# Fitting an antibody to the strands and loop of a DUF167 protein

This site asks a binder to handle several kinds of chemistry in a small space. On the target, a DUF167 family protein from Gammaproteobacteria, strands carry hydrophobic side chains beside positively charged ones, next to a polar loop. Covering hydrophobic surface is generally favorable, but burying a polar group is costly unless it gains a partner.

Target sequence: MVHGLATVLTIKDGCLYLSLYVQPKASRDKWLGRHGDELKLAITAPPIDGKANDHVIRLIAKQCKVAKSKVTLIRGQQSRHKHIKVESPTIIPNELSQYLT

Starting antibody Fv: VH: EVQLVESGGGLVQPDGSLRLSCAVSGYSIDSSYQYNWIRQTPGKGLEWVASVYSNDSTEYNPSVKGRITISRDGSKNTFYLQMNSLRAEDTAVYYCAKVILYNDDISGFVWGQGTLVTVSS VL: DIQLTQSPSSLSASVGDRVTITCRASKSVIFDGKNRLNWYQQKPGRAPKLLIYAASNLESGVPSRFSGSGSGTHFTLTISSLQPEDFATYYCQQDNDFPYTFGQGTKVEIK

Computed backbone of the complex, before any changes:
Amino acid sequence: MVHGLATVLTIKDGCLYLSLYVQPKASRDKWLGRHGDELKLAITAPPIDGKANDHVIRLIAKQCKVAKSKVTLIRGQQSRHKHIKVESPTIIPNELSQYLT
Amino acid sequence: EVQLVESGGGLVQPDGSLRLSCAVSGYSIDSSYQYNWIRQTPGKGLEWVASVYSNDSTEYNPSVKGRITISRDGSKNTFYLQMNSLRAEDTAVYYCAKVILYNDDISGFVWGQGTLVTVSS
Amino acid sequence: DIQLTQSPSSLSASVGDRVTITCRASKSVIFDGKNRLNWYQQKPGRAPKLLIYAASNLESGVPSRFSGSGSGTHFTLTISSLQPEDFATYYCQQDNDFPYTFGQGTKVEIK
Repeated sequence: MVHGLATVLTIKDGCLYLSLYVQPKASRDKWLGRHGDELKLAITAPPIDGKANDHVIRLIAKQCKVAKSKVTLIRGQQSRHKHIKVESPTIIPNELSQYLT
Repeated sequence: EVQLVESGGGLVQPDGSLRLSCAVSGYSIDSSYQYNWIRQTPGKGLEWVASVYSNDSTEYNPSVKGRITISRDGSKNTFYLQMNSLRAEDTAVYYCAKVILYNDDISGFVWGQGTLVTVSS
Repeated sequence: DIQLTQSPSSLSASVGDRVTITCRASKSVIFDGKNRLNWYQQKPGRAPKLLIYAASNLESGVPSRFSGSGSGTHFTLTISSLQPEDFATYYCQQDNDFPYTFGQGTKVEIK
């Protein structure tokens, strides 16, 4: 049976694609689990002047052990809803890998 | 005024190679979010081929995966489509396109005038 | 992949007629409450030209007789009073998910 989590996280051509809901101004960075068709991610950065976007990209790059340039915000520059691509992740954190099929 | 001008089309043999160029004027390609190649045939209509982002990240239509590479060169204000192992079904008018961003949202494309690629023996 | 199906494939109408073209998506094209569906006009020998973005927003320089509506999976393009220069093929297009996809087109012919 196809895992229903394909909508939150998929792998295509060695790239990891994420559907996120980002909560800024949190006390710490933390994955908050699945919420509908999205993974919730709390981040400490404020929701201003692209700081949330830069923070999300840096955090994901660090967790997947890839260069920042390997993480792309493909949709949602002005939204808490974000589509993220990670090229050739060295590590997929347990918070994400549990949603892979 | 922003202009996109495709070049490099022409007649090519099956299994041959061709590089298309899209020269952009009136706008820096380092300032745009995403550039695209889209092709059109009378039988298949419009088909998105590939995208390249400002960080050089790329996306490809599965129909062309492994044979086609999109890239960009900010110093020449140009982006490219390298096409290898060409087949008859690759015959099309190839358009380059720039995304339109309204409030940093992708809001459709601005298109060049197209260049014809013909693959025939 | 999100398939877009337009209806009709072609039509003939008189100058002054109201024309409606529909586009059905195989999956919802909503992102953050916005419909990621665009409409283009293409005349023979020319590149497509953007008419409508995000389902209902009229692109700058496009005549007000063009309008778009719909949400989710069902969308319409309406030309309220067809003019001779509106003879063209019309395409819907989604930019919600890769691969970006287009409808098969609707050819509008003036009687």

Binder residues are marked HC (heavy chain) or LC (light chain), and unmarked residues belong to the target. Numbering runs sequentially along each chain, without an antibody scheme. All structures and binding outcomes here are computed predictions, not measurements. Each mutant is compared with the baseline, the best design so far.

## The charged contacts at Lys85 and Arg75

The first mutant has threonine in place of HC Glu59. Of the two designs, the baseline is predicted to be the far better binder. The glutamate forms a salt bridge with Lys85, and both packs against and hydrogen-bonds to Tyr17. Short, neutral threonine cannot supply that charge pairing, a plausible cause, although the mutant yields no reliable pose to inspect.

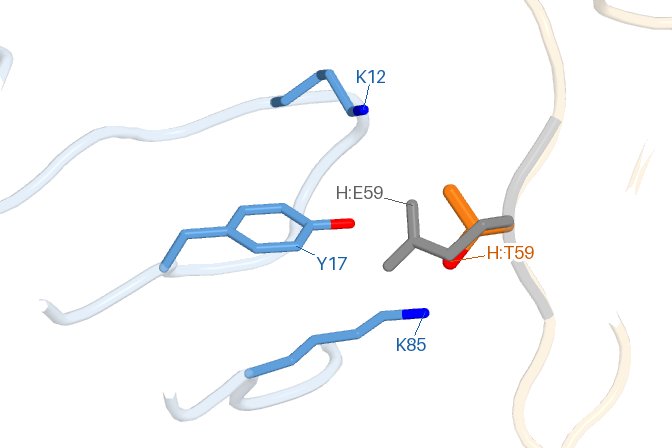
Threonine (orange) in place of HC Glu59 (gray), overlaid on the baseline pose, with target Lys12, Tyr17 and Lys85 in blue. These views use one predicted model apiece and draw its polar contacts as dashes; the description keeps to bonds found in a majority of the models.

With aspartate in place of LC Phe31, the binder is expected to lose affinity. The phenyl ring lies against Arg75, Gly76, His81 and His83. Aspartate instead makes a salt bridge to Arg75 and a hydrogen bond to His83, while LC Asp95 loses its own bridge to Arg75. The edit seems to give up broad packing for a charge pair that has merely moved.

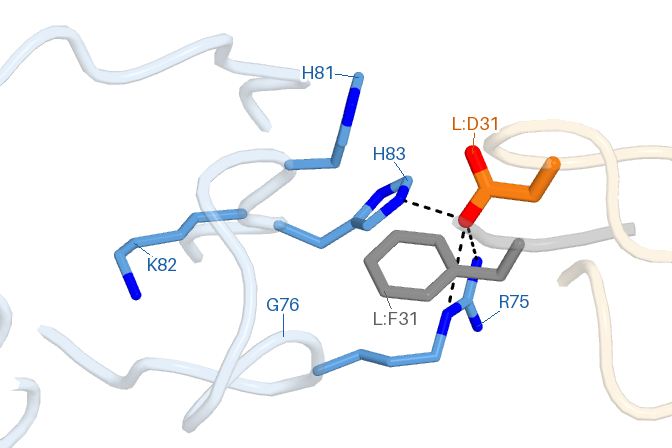
Aspartate in place of LC Phe31, with target Arg75, Gly76, His81 and His83.

## CDR-H2 and the strand around Thr72

Next come arginine in place of HC Tyr53 and tyrosine in place of HC Asp104. Checked in silico, the pair looks like a large downgrade. In the baseline, HC Tyr53 rests on Thr72 and Ile74, and HC Asp104 hydrogen-bonds to Gln78. The mutant cannot be placed with confidence. Added positive charge may suit this basic surface poorly, but the two edits cannot be judged separately.

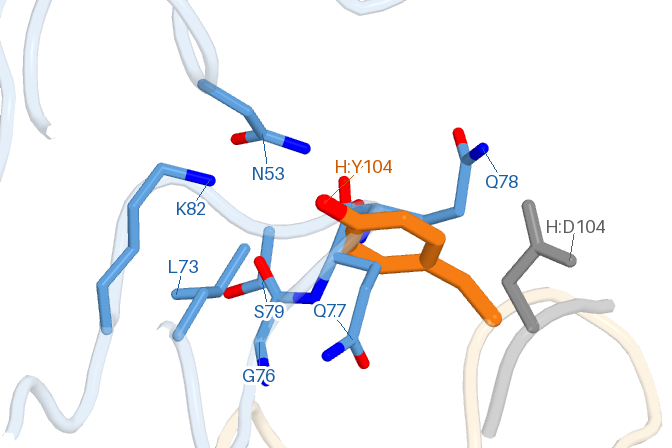
Tyrosine in place of HC Asp104, overlaid on the baseline pose near target Gln77, Gln78 and Ser79.

With proline in place of HC Tyr53 and lysine in place of HC Ser57, predicted binding weakens sharply. These edits remove the ring and the serine that hydrogen-bonds to Thr72, Lys85 and Glu87, and no dependable pose emerges. Proline may distort the backbone, while lysine may crowd the strand or repel Lys85.

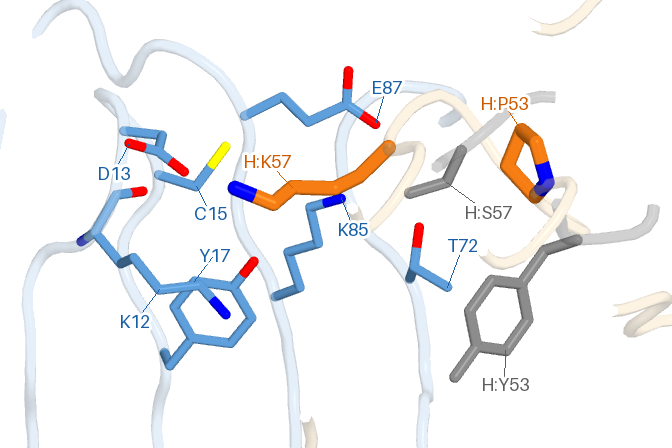
Proline in place of HC Tyr53 and lysine in place of HC Ser57, overlaid on the baseline pose with target Thr72, Lys85 and Glu87.

Another mutant carries only threonine in place of HC Tyr53. Neither it nor the baseline is clearly the better predicted binder, so the baseline stays. Threonine makes no lasting contact, and the pose shifts. HC Asn55 trades its hydrogen bond to Thr72 for bonds to the backbone of Lys68 and Val71, while HC Tyr33 loses its bonds to the backbone of Leu73 and Ile74. Gains and losses apparently cancel, suggesting that the ring is dispensable.

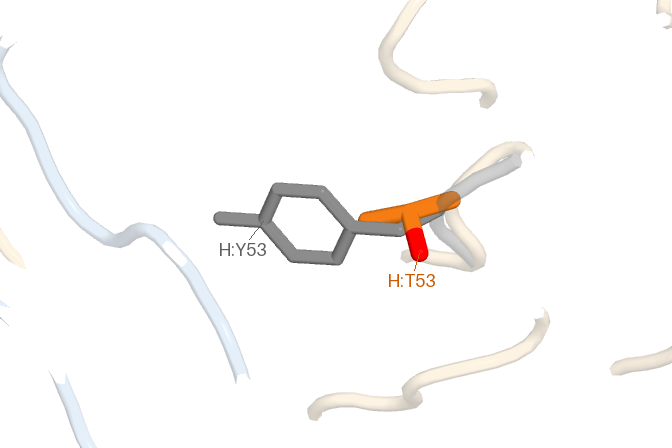
Threonine in place of HC Tyr53, with the baseline overlaid on the mutant's pose and no target residue near enough to draw.

The mutant with glutamine in place of HC Tyr53 is predicted to gain affinity, and it becomes the baseline. Where tyrosine only packs, glutamine hydrogen-bonds to the backbone of Leu73. The pose shifts here too: HC Asn55 reaches the backbone of Lys68 and Val71, though some bonds go, including that from HC Ser57 to Lys85. Glutamine's advantage over threonine is probably its reach, which brings an amide up to the strand.

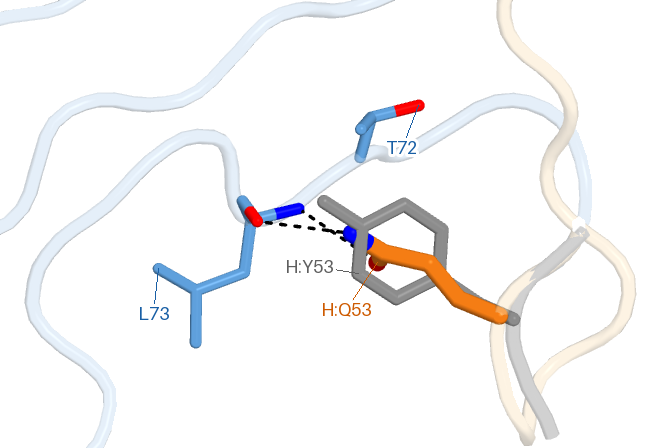
Glutamine in place of HC Tyr53 beside target Thr72 and Leu73, with the baseline overlaid on the mutant's pose.

## The light chain around Arg75

Alanine in place of HC Ser57 comes together with tyrosine in place of LC Arg36. In silico this looks like an upgrade, and both edits are carried forward. By now the serine only packs against Ser69 and Thr72, which alanine also does. Tyrosine keeps the old arginine's packing against Arg75 without holding a like charge beside it. Relief of that repulsion is a reasonable explanation, but neither edit is tested alone.

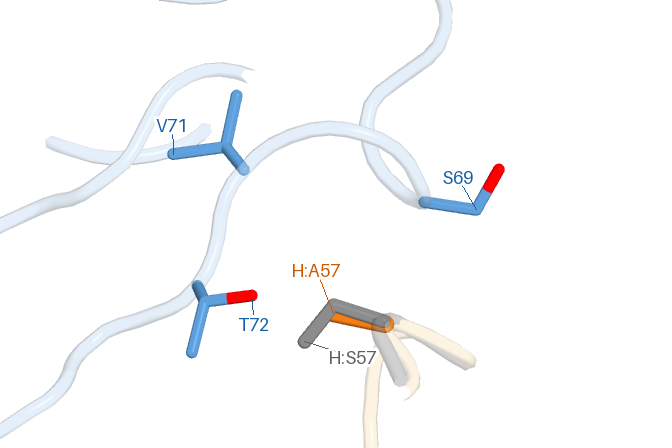
Alanine in place of HC Ser57, with target Ser69, Val71 and Thr72.

With tyrosine in place of LC Asp32 and histidine in place of LC Asp95, binding is expected to weaken. Tyrosine still touches His81 but swaps a hydrogen bond to Ser79 for one to Glu38. Histidine finds no steady partner, whereas LC Asp95 holds Arg75 through both its backbone and its charge. HC Asp105 also loses its salt bridge to Arg75, so poorer compensation of that positive charge may contribute.

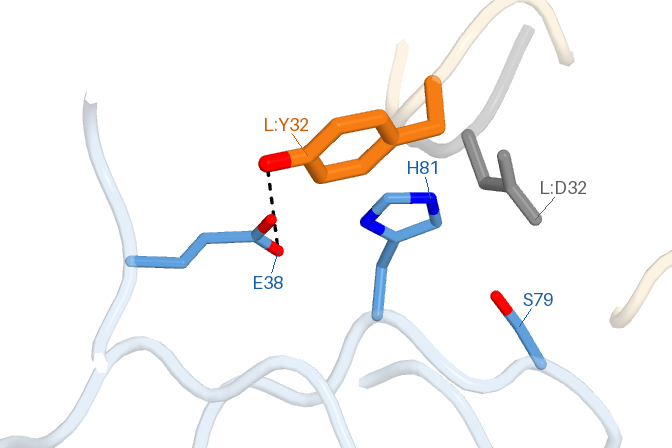
Tyrosine in place of LC Asp32, with target Glu38, Ser79 and His81.

Between the baseline and a mutant with serine in place of LC Tyr36, the better predicted binder is the baseline. Serine hydrogen-bonds to Arg75, but the ring's packing disappears, as does the hold of LC Asp95 on that arginine. Both side chains are neutral, so avoiding positive charge seems to be only part of what this position needs. An aromatic face also suits arginine's flat guanidinium group.

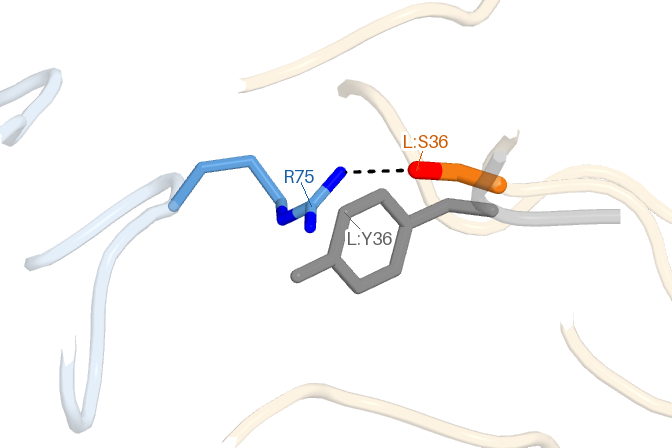
Serine in place of LC Tyr36, beside target Arg75.

A mutant with glutamate in place of HC Asp56 and tryptophan in place of LC Asn96 is predicted to lose a great deal of affinity. Either acid only grazes Ser69. Tryptophan packs against Arg75 and His83, where asparagine just brushes Ile74 and Arg75, and CDR-H3 rearranges its contacts around Gln77. These contacts do not explain the loss.

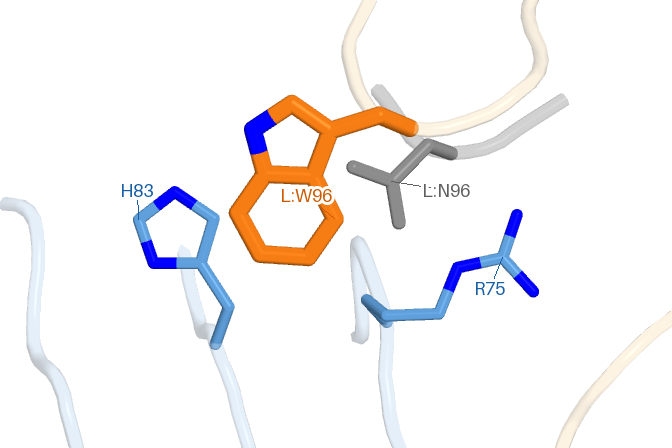
Tryptophan in place of LC Asn96, with target Arg75 and His83.

## Side-chain fit along the strands

The next edits are isoleucine in place of HC Gln53 and threonine in place of HC Asp104. By computation they amount to a large downgrade, with no trustworthy pose. Isoleucine's side chain cannot replace glutamine's hydrogen bond to the Leu73 backbone. Since HC Asp104 only skims Gln77 and Gln78 at this stage, the missing amide is the likelier cause, though it is not isolated.

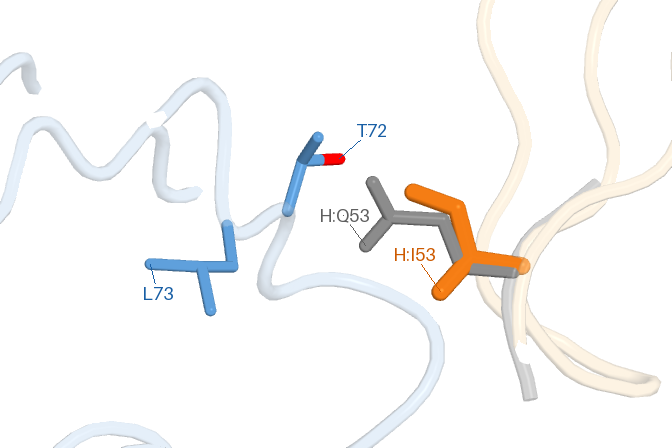
Isoleucine in place of HC Gln53, overlaid on the baseline pose beside target Thr72 and Leu73.

With leucine in place of HC Ala57 and isoleucine in place of LC Phe98, modelled binding weakens greatly. The baseline's alanine sits against Ser69 and Thr72, and its phenylalanine covers Ile74. Leucine may be too bulky for the first spot and isoleucine the wrong shape for the second, but the mutant's placement is too uncertain to tell.

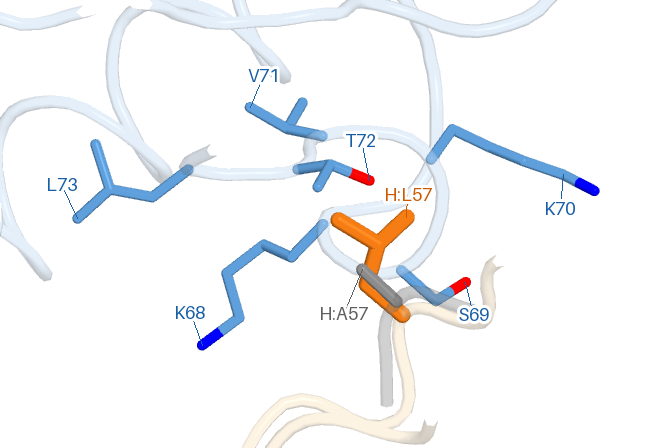
Leucine in place of HC Ala57, overlaid on the baseline pose along target Lys68 to Leu73.

Another mutant pairs tyrosine in place of LC Phe31 with methionine in place of LC Phe98. Of the two designs, the prediction strongly prefers the baseline. There, LC Phe31 nestles among Arg75, Gly76, His81, Lys82 and His83, where an added hydroxyl might not fit. Flexible methionine might also cover Ile74 less well than a ring. Without a credible pose, both ideas remain conjecture.

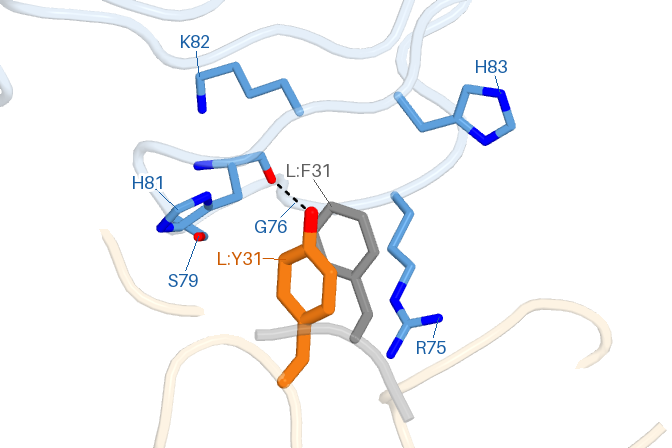
Tyrosine in place of LC Phe31, with target Arg75, Gly76, His81, Lys82 and His83.

With asparagine in place of HC Asp30 and glutamine in place of HC Glu59, expected affinity falls steeply. HC Asp30 has no stable contact, whereas HC Glu59 now hydrogen-bonds to Thr72 and still pairs with Lys85. The mutant has no well-defined pose. Glutamine keeps glutamate's size but drops its charge, so this result, like the earlier threonine, points to the salt bridge, though the other edit may contribute.

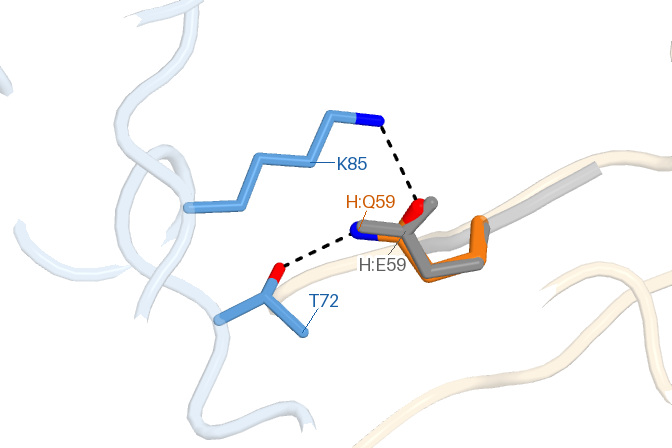
Glutamine in place of HC Glu59, with target Thr72 and Lys85.

## The heavy chain beside Gln77

Glycine in place of HC Ala57 comes with leucine in place of HC Ile106. Checked in silico, this looks like a major downgrade. Glycine removes the methyl group that meets Ser69 and Thr72 and loosens the backbone, while leucine reshapes a side chain that rests on Gln77. Either could matter, and no convincing pose is available to distinguish them.

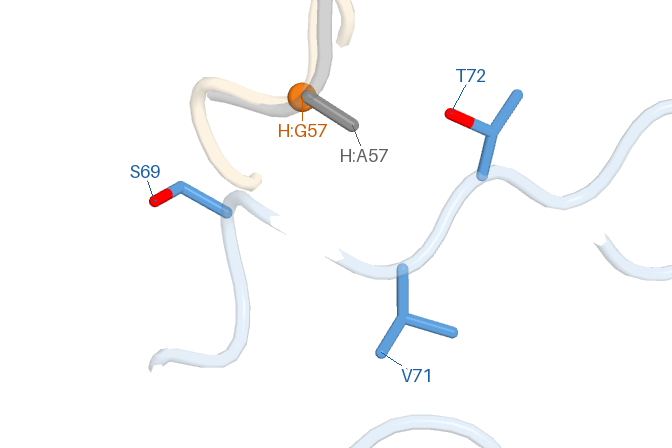
Glycine in place of HC Ala57, overlaid on the baseline pose with target Ser69, Val71 and Thr72.

With phenylalanine in place of HC Tyr33 and tyrosine in place of HC Ile106, binding is predicted to strengthen, and both edits are kept. HC Tyr33, originally bonded to the target's backbone, has no steady contact in this baseline, whereas phenylalanine packs against Leu73 and Gln77. HC Tyr106 maintains the packing against Gln77 and adds a hydrogen bond from its own backbone to Arg75. The rings may fit this surface more closely, but the credit belongs to the pair.

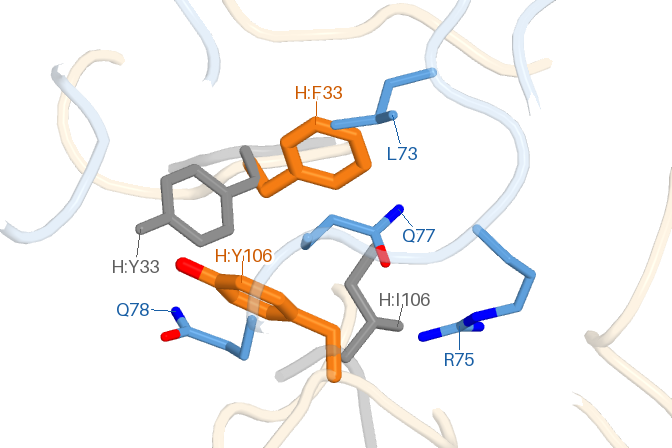
Phenylalanine in place of HC Tyr33 and tyrosine in place of HC Ile106, with target Leu73, Arg75, Gln77 and Gln78.

## What this target wants from a binder

That mutant is the best design overall, predicted to bind far better than the start and modelled with a confident interface. It carries HC Phe33, HC Gln53, HC Ala57, HC Tyr106 and LC Tyr36.

Final sequence: VH: EVQLVESGGGLVQPDGSLRLSCAVSGYSIDSSFQYNWIRQTPGKGLEWVASVQSNDATEYNPSVKGRITISRDGSKNTFYLQMNSLRAEDTAVYYCAKVILYNDDYSGFVWGQGTLVTVSS VL: DIQLTQSPSSLSASVGDRVTITCRASKSVIFDGKNYLNWYQQKPGRAPKLLIYAASNLESGVPSRFSGSGSGTHFTLTISSLQPEDFATYYCQQDNDFPYTFGQGTKVEIK

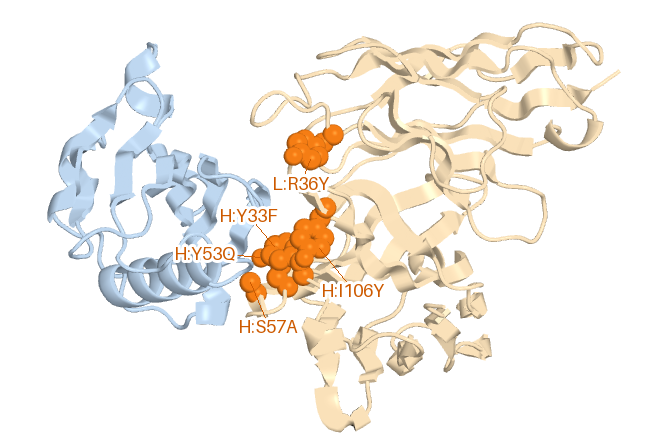
The final complex, with the target pale blue, the binder pale orange and the side chains that differ from the start as orange spheres.

Along the strands, the predictions favor amides that reach the target's backbone: HC Gln53 at Leu73, and HC Asn55 at Val71 and nearby Lys68. They also favor small HC Ala57 against Ser69 and Thr72, and negatively charged HC Glu59 opposite Lys85.

Around Arg75, they favor aromatic packing from LC Phe31 and LC Tyr36, supported by the charge of HC Asp105 and the backbone of LC Asp95, with LC Asp32 bonding to Ser79 nearby. Further rings cover the neighboring surface: LC Phe98 on Thr72 and Ile74, HC Phe33 on Leu73 and Gln77, and HC Tyr106 on Gln77.

The predictions argue against removing the acid at HC position 59, or trading the rings beside Arg75 for small polar groups, even ones that form new bonds. With less certainty, because the evidence comes from paired edits, they also discourage positive charge next to Arg75, isoleucine at HC position 53, either bulk or glycine at HC position 57, and loss of the ring at LC position 98.